The binder covers a patch of strands and loops on a cupin domain-containing protein from Eubacteriales. Leucine and valine side chains make part of this surface greasy, histidines offer rings to pack against, and lysines, aspartates and asparagines supply polar partners.

The target sequence is: MLAKVLKDEGLIKSINGVNFVHKILKKGDVIDKHNHPGKEIVFAVMKGSFEITIGEEEKHLVKAGEALNFDGTNTISAVALDDSESLVVLVNKE

The binder is an antibody Fv, numbered sequentially along each chain, and it starts as: VH: QVQLQESGPGLVKPSQTLSLTCSFSGFSLSGDQLRFGWIRQPSGKGLEWLAHINKYDKKAYNPSLKSRLTISKDTSKNQVSLKITSVTAADTAVYFCARLNDNIDALDSWGQGTLVTVSS VL: DIQMTQSTSSLSASVGDRVTITCRASQSIDGDVNWYQQKPGKAVKLLIYWADSLQSGVPSRFSGSGSGTDYTLTISSLQQEDFATYFCQQEEDYIWTFGQGTKLEIK

In silico complex, binder last:
């Protein structure tokens, strides 16, 4: 098989120091505060919107078609403002 | 500090029900991205997953043992429990509780385990 | 169900050696493989998640790699405290499956 459609929730692929995570949240669902030290992160919104908090106080509204880039040493938490989906790409920095 | 502590009877007679409790500190069972599970290890052998539960009471059981297992939680006591019915000598093992963090899809905290021996 | 096989049950090595421990899945998986360290009298410790992501607080001499059916844990320069048993683990359809374990003995 030459190709595979990756559509499941959670980790959908980890290869060569890059991790791909599919987040599927209903309106009002949260992503609990956590971090990923040693990684550079792109949080790309595919559907809906998120209010994302980086660290303790830095808030961003990120909508479908937009992405947020941050160093994984910082904590992230988020609230889905609508039924939302994201593709999170995490890259090992060494 | 996150800590998990298993509590069990130590010794159980064959055919009885084994009851285990895991007590948690340093976090709440109501976290959205957490699951809690039980794993056992017979002496000199590998790890065997038994069951896990999340905050919404969604449960999963090892299919080979499902008819004998009941997992439950008590959020007010910050505890998760497992019952194993009709025990035999094959159920003698060290029993671990562990926390799965769904943000990393991994068991990021484990208890130290409690030995349960099934003997006449 | 997916089976995880660690074909080597015991491995001996000297301090300073590069050590590789392998784990094979019975069918292709997407890198959702974790590695754990078990020492007598201590709680089991998460080392690696998502095949190649280092858990916070784990020394950088530990690394993971792999894709498809074949996954490895590498210790780049073995230390005295690395004497332990190492397990791989994965989850598919809410079922947690562990490898049989590889005991690492220091010569």
């Amino acid at each position: 098989m030459l190709a595979k459609v990756l559509k499941d929730e959670g980790l959908i692929k980890s290869i060569n120091g890059v991790n791909f995570v599919h987040k599927i949240l209903k309106k009002g669902d949260v992503i609990d505060k956590h971090n990923h030290p040693g990684k550079e992160i792109v949080f790309a919104v595919m559907k809906g919107s998120f209010e994302i908090t980086i660290g303790e106080e830095e808030k961003h509204l990120v909508k479908a078609g937009e992405a947020l880039n941050f160093d994984g040493t910082n904590t992230i938490s988020a609230v889905a403002l609508d039924d939302s989906e994201s593709l999170v790409v995490l890259v090992n920095k060494e | 500090q996150v800590q998990l502590q298993e509590s069990g009877p130590g010794l159980v007679k064959p055919s009885q029900t084994l009851s285990l409790t895991c007590s948690f500190s340093g976090f709440s069972l109501s976290g959205d991205q957490l699951r809690f599970g039980w794993i056992r290890q017979p002496s000199g052998k590998g790890l065997e997953w038994l069951a896990h539960i999340n905050k919404y009471d969604k449960k999963a059981y090892n299919p080979s043992l499902k008819s004998r297992l009941t997992i439950s939680k008590d959020t007010s006591k910050n505890q998760v429990s497992l019952k194993i019915t009709s025990v035999t000598a094959a159920d003698t093992a060290v029993y671990f509780c562990a926390r799965l963090n769904d943000n990393i899809d991994a068991l990021d905290s484990w208890g130290q385990g409690t030995l349960v021996t099934v003997s006449s | 169900d997916i089976q995880m096989t660690q074909s080597t049950s015991s491995l001996s090595a000297s301090v300073g050696d590069r050590v590789t421990i392998t784990c094979r899945a019975s069918q292709s998986i997407d890198g959702d493989v974790n590695w754990y360290q078990q020492k007598p009298g201590k709680a089991v410790k998460l080392l690696i998640y998502w095949a190649d992501s280092l858990q916070s607080g784990v020394p950088s001499r530990f690394s993971g790699s792999g894709s498809g059916t074949d996954y490895t844990l590498t210790i780049s320069s073995l230390q005295q405290e690395d004497f332990a048993t190492y397990f791989c683990q994965q989850e598919e359809d809410y079922i947690w499956t562990f490898g049989q374990g590889t005991k690492l003995e220091i010569k």

Every structure and outcome here is a computer prediction, untested by experiment.

At the outset, VL W50 in CDR-L2 lies against target L11, N19, V21, H36 and L90. Its neighbours VL D52 and S53 hydrogen bond to target N19, and VL D30 forms a salt bridge with target K4. VH reaches target V30 to D32 through CDR-H1, and target L11, K23 and H34 through CDR-H3. Each step alters the working design, meaning the best so far, and is judged against it.

Where VH D105->E and VL S53->I are made, predicted affinity falls sharply. VH D105 hydrogen bonds to the backbone of target L11, and VL S53 to target N19 and K39. The variant cannot be placed reliably, so its contacts are unknown. Glutamate may overreach, and isoleucine has no hydroxyl to offer.

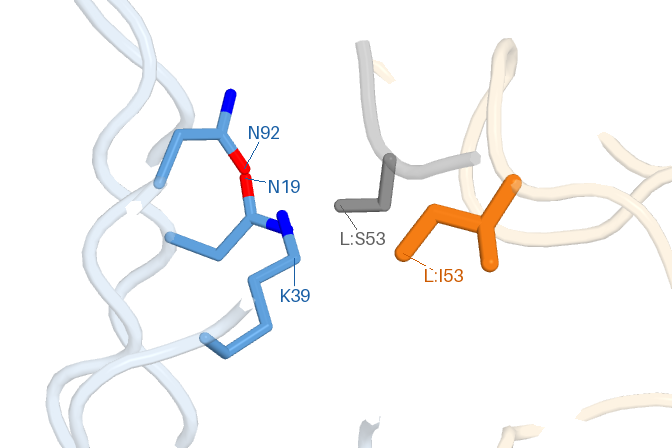
VL S53->I is shown with the old side chain in gray, the new one in orange, and target N19, K39 and N92 in blue. In every panel, a dashed line is a polar contact in that particular model; only those that persist from model to model count as bonds in the text.

Versus the working design, the variant with VH N103->P and VL D52->T is predicted to be much the weaker binder. VH N103 hydrogen bonds to target K23 and rests on H34, while VL D52 bonds to target G17, N19 and N92. No dependable complex emerges. Proline removes an amide and constrains the loop, and threonine removes a charge; either could be responsible.

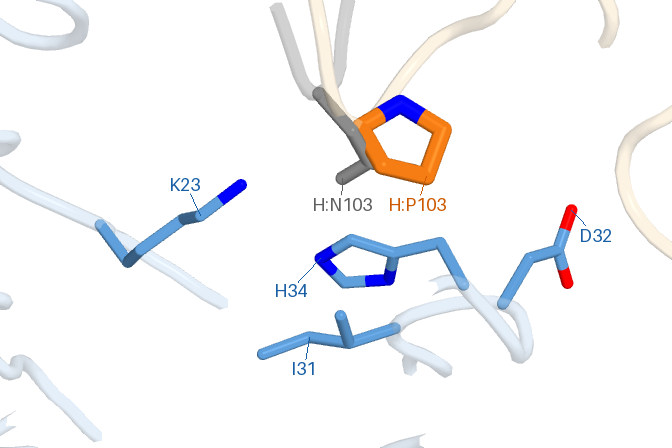
VH N103->P is shown beside target K23, I31, D32 and H34.

With VH Q33->L, VL W50->L and VL D52->H, modelled engagement fades badly, leaving the binding geometry uncertain. Leucine cannot copy the side-chain hydrogen bonds from VH Q33 to the backbone of target V30 and D32, and it offers less surface than VL W50. Histidine may also disturb the polar contacts of VL D52.

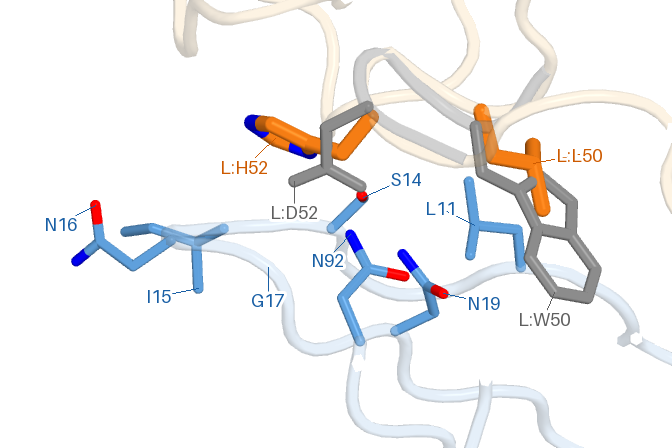
VL W50->L and D52->H are laid onto the earlier pose, near target L11, S14, G17, N19 and N92.

When VH G31->Q joins VH N103->V, expected affinity drops steeply, and no trustworthy arrangement is found. The glycine only grazes target D32, though its backbone freedom may matter. Valine, like proline before it, lacks the amide with which VH N103 can bond to target K23.

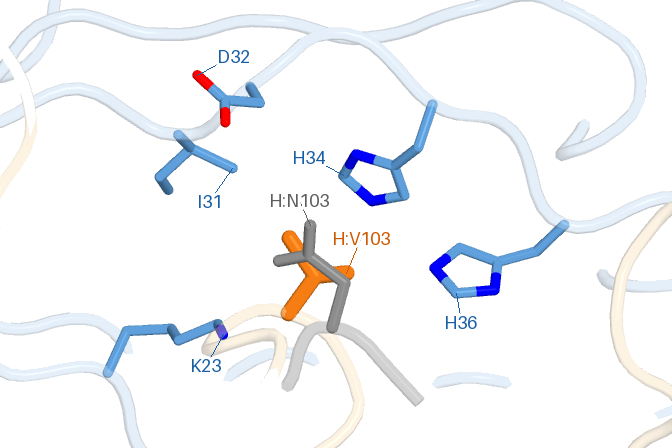
VH N103->V appears with target K23, D32, H34 and H36.

Against the working design, the VH D32->S and Q33->M variant is predicted to bind about equally well. Serine removes a negative charge close to target D32, while methionine trades glutamine's hydrogen bonds for glancing contacts. VH Y56 gains contact with target K26 and D29, but CDR-L2 loses backbone hydrogen bonds. Gains and losses plausibly cancel, and neither substitution is kept.

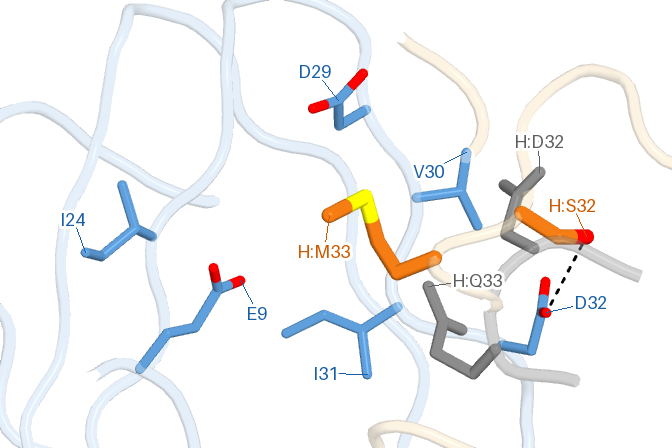
VH Q33->M and D32->S are drawn near target E9, I24 and D29 to D32.

The VL W50->N and D52->R variant's predicted engagement weakens greatly, with no clear position on the target. Asparagine is probably too small and polar to cover target L11, V21 and L90 as tryptophan does. Arginine puts a long, positive side chain where a short acid bonds to target G17 and N19.

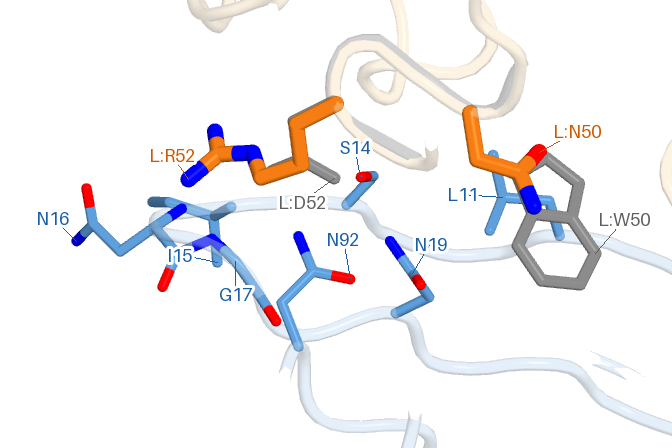
VL W50->N and D52->R are superimposed on the earlier pose beside target L11, S14, G17 and N19.

Where VH G31->A and VL S53->N are introduced, computed affinity plunges. Both changes are modest, yet the complex is too uncertain to inspect. Perhaps the site between target N19 and K39 needs serine's small size as well as its polarity, or CDR-H1 needs its glycine despite its slight contact with the target.

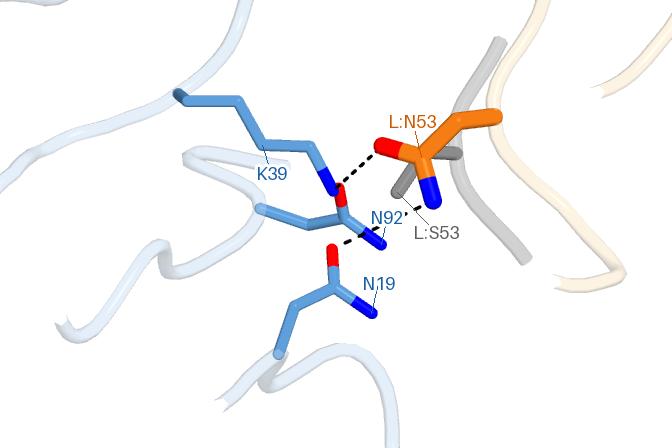
VL S53->N is shown among target N19, K39 and N92.

Compared with the working design, the variant carrying VL G31->A, Y49->W and A51->L is expected to bind far more weakly. Framework residue VL Y49 packs against and hydrogen bonds to target H36, while VL G31 and A51 brush target S14. Every replacement is larger, which suggests crowding, although there is no reliable structure to confirm it.

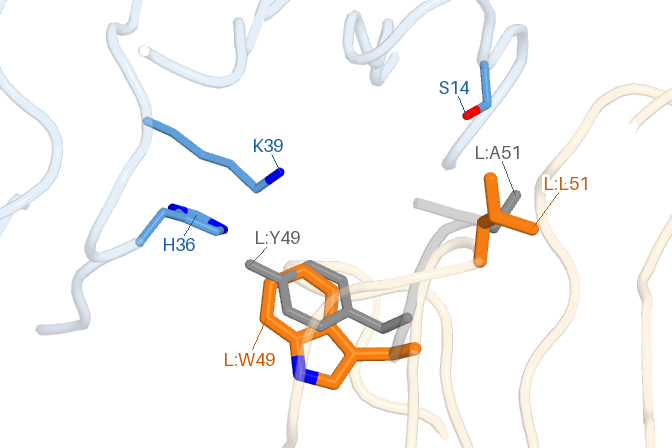
VL Y49->W and A51->L appear beside target S14, H36 and K39.

With VH D32->W and VL D30->T, modelled engagement remains steady. Tryptophan removes the like-charge pairing with target D32 but merely skims V30. Threonine gives up the salt bridge to target K4 and the backbone bond to S14. Relief at one site may offset loss at the other, and the starting sequence remains the working design.

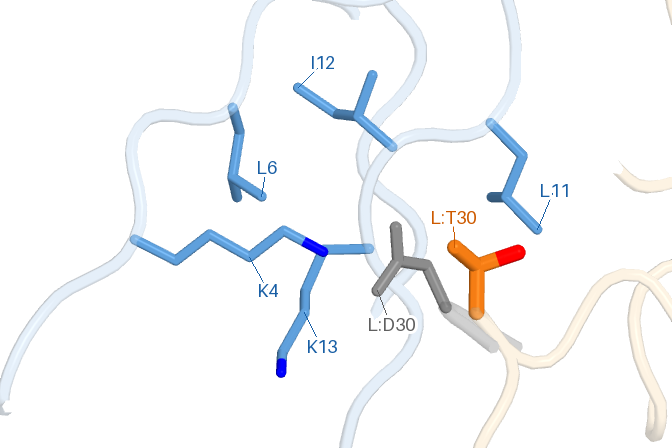
VL D30->T is drawn with target K4, L11, I12 and K13.

Where VH D32->G and N101->S are made, predicted affinity is preserved. Glycine keeps the backbone hydrogen bond to target D32, which needs no side chain, and VH position 101 has no lasting target contact in either form. VH N103 gains hydrogen bonds as VH Q33 loses some. The pair is not carried forward.

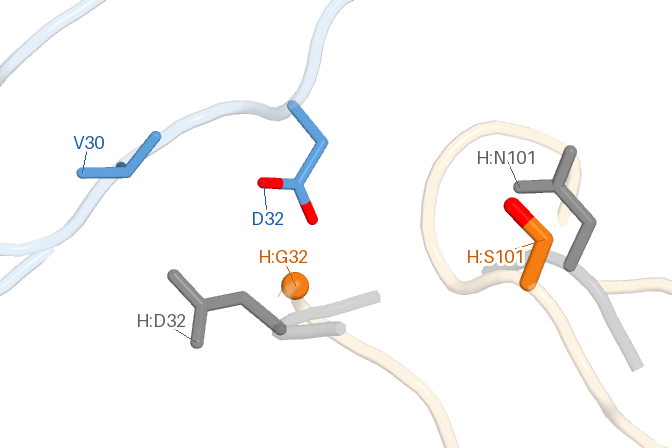
VH D32->G and N101->S are shown with target V30 and D32.

Versus the working design, the VH I104->F and VL D32->N variant is predicted to be the stronger binder. Isoleucine in CDR-H3 hardly reaches target H36, whereas phenylalanine packs against both H34 and H36, as suits a flat ring among histidines. VL N32 rests on target L11 just as the aspartate does, but brings no charge to that greasy neighbour. Either change could help, and both enter the working design.

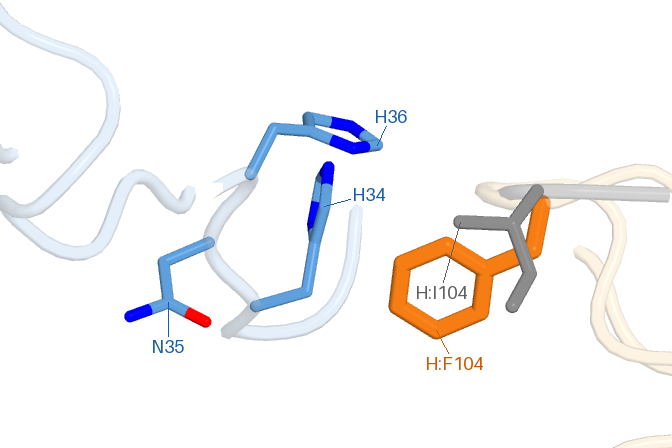
VH I104->F appears beside target H34, N35 and H36.

With VH D102->S and VL W50->Y, computed engagement intensifies. VH position 102 goes from a faint touch on target K23 to a backbone hydrogen bond with it. Tyrosine keeps the packing on target L11, N19 and V21 but gives up H36 and L90. Elsewhere, VH K55 gains a salt bridge to target D29. The new polar contacts may outweigh the reduced packing, and both substitutions are kept.

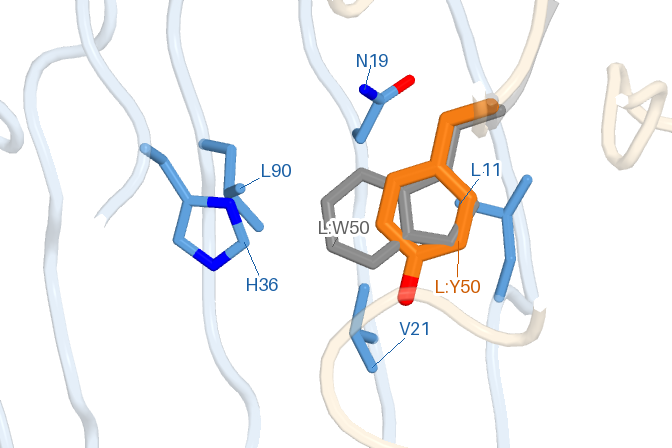
VL W50->Y is shown against target L11, N19, V21, H36 and L90.

When VH Y56->R, VH S102->R and VL D52->N are combined, expected affinity falls a long way. VH R56 keeps tyrosine's contact with target K26 and forms a salt bridge to D29, but VH K55 loses its own bridge there. VH R102 leaves target K23 for D32. VL D52, by now paired with target K39, becomes a neutral amide that hydrogen bonds to N19 and K39. Losing that charge pair may contribute, though the effects cannot be separated.

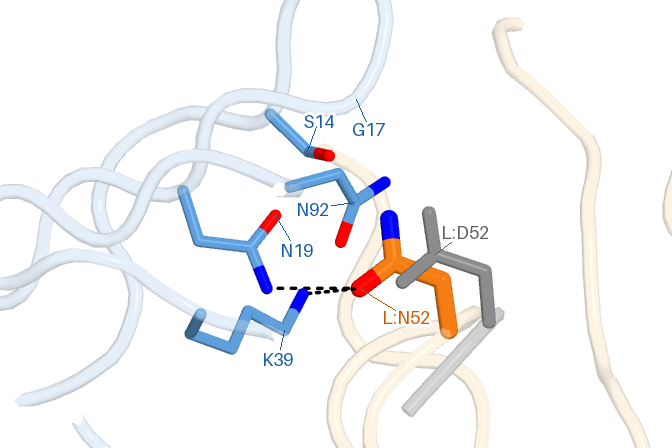
VL D52->N is drawn among target G17, N19, K39 and N92.

Relative to the working design, the VH G31->N and VL S53->R variant is modelled as a far weaker binder, without a settled position. Arginine replaces a hydrogen-bond partner of target K39 with a bulky group of the lysine's own charge. The loss of VH G31, which lightly touches target V30, again clouds the cause.

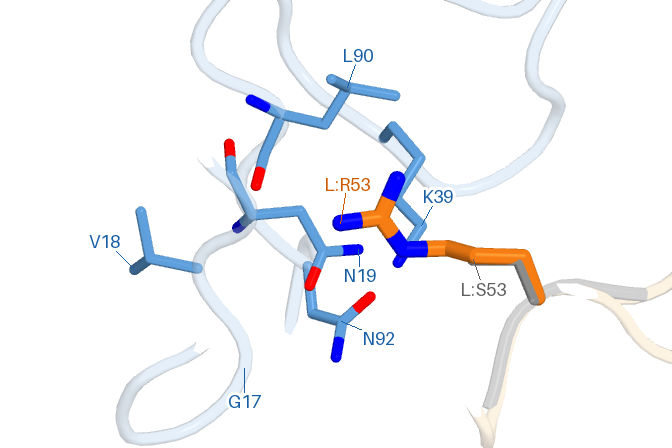
VL S53->R is laid onto the earlier pose near target N19, K39, L90 and N92.

With VH S102->Q, VL D30->M and VL G31->V, predicted engagement fades. The binder shifts, and VH Q102 bonds to the backbone of target V30 and D32 in place of serine's contact with K23. Methionine lies along target L11 to K13, and valine presses on S14, which glycine only brushes. This added packing may not repay the lost salt bridges from VL D30 to target K4 and K13.

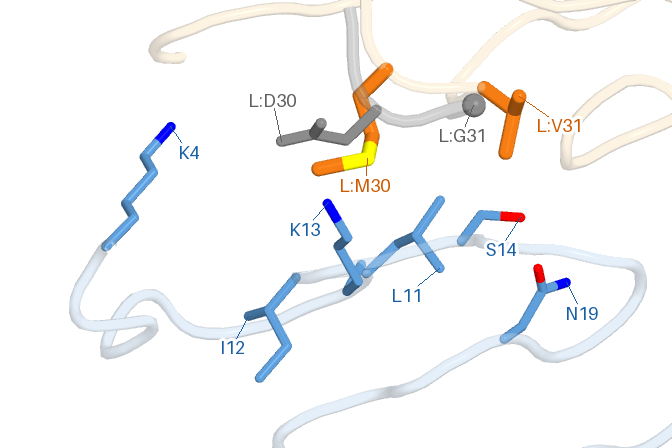
VL D30->M and G31->V appear with target K4 and L11 to S14.

Where VH D32->S and VL Y50->W are made, computed affinity holds about level. Serine removes the like charge near target D32, and tryptophan regains target H36 and L90 while losing N19. These contacts look favorable on balance and do not explain the lack of gain. The working design is unchanged.

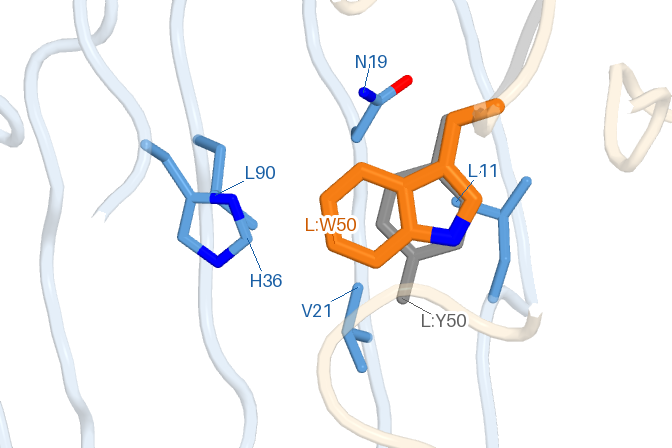
VL Y50->W is shown beside target L11, N19, V21, H36 and L90.

Versus the working design, the VH Y56->L and VL Y50->R variant is predicted to bind much more weakly. The binder moves, and leucine meets target I24 in place of tyrosine's contacts with K26 and D29. Arginine retains target L11 but loses N19 and V21, consistent with a flexible, charged chain being a poor stand-in for an aromatic ring.

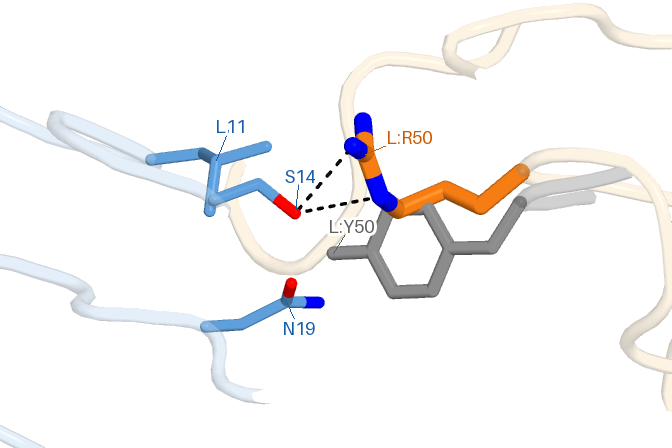
VL Y50->R is drawn with target L11, S14 and N19, the old binder laid onto the new pose.

With VH Q33->M, VH L34->G and VL Y50->W, modelled engagement strengthens. Methionine rests on target D29, where glutamine lies against L25. Tryptophan keeps tyrosine's packing and adds target H36, L90 and a backbone hydrogen bond to S14, and VL D30 also bonds to that residue's backbone. VH position 34 has no steady target contact before or after, so any effect of glycine is presumably indirect, perhaps through loop shape. The methionine and tryptophan each appeared earlier in neutral steps, so no single change can take the credit. All three are kept.

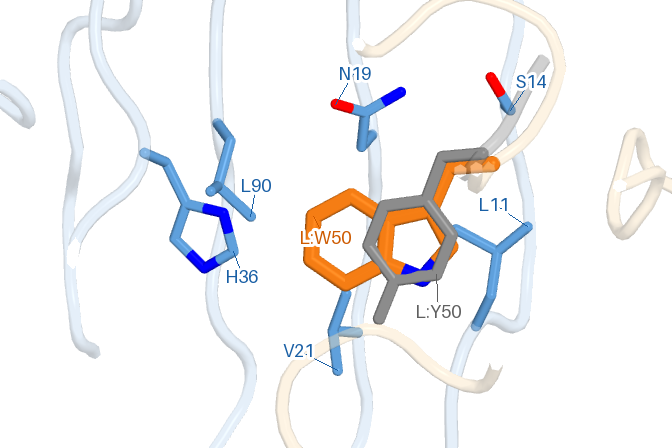
VL Y50->W appears among target L11, S14, N19, V21, H36 and L90.

The best design overall carries VH Q33->M, L34->G, D102->S and I104->F with VL D32->N, and is predicted to bind far better than the start. Its sequence is: VH: QVQLQESGPGLVKPSQTLSLTCSFSGFSLSGDMGRFGWIRQPSGKGLEWLAHINKYDKKAYNPSLKSRLTISKDTSKNQVSLKITSVTAADTAVYFCARLNSNFDALDSWGQGTLVTVSS VL: DIQMTQSTSSLSASVGDRVTITCRASQSIDGNVNWYQQKPGKAVKLLIYWADSLQSGVPSRFSGSGSGTDYTLTISSLQQEDFATYFCQQEEDYIWTFGQGTKLEIK

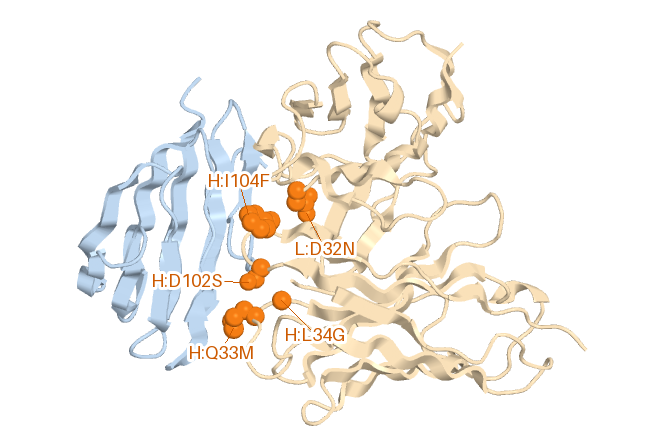
The whole final complex is shown with the target in pale blue, the binder in pale orange, and side chains that differ from the start as orange spheres.

For this target, the predictions favor aromatic packing bordered by short polar side chains. VL position 50 takes tryptophan or tyrosine over target L11, N19 and V21. VH F104 and VL Y49 meet the target histidines, supported by hydrogen bonds from VH N103, while neutral VL N32 sits on target L11. Around them, the favored designs keep aspartates at VL 30 and 52 facing target K4, K13 and K39, serines at VL 53 and VH 102, and VH K55 and Y56 beside target D29. VH position 32 tolerates very different side chains.

Because the substitutions come in groups, the warnings are inferences. The predictions argue against non-aromatic residues at VL 50, replacing VL D52 or VH N103, and adding bulk at VH 31 or at VL 31, 51 and 53.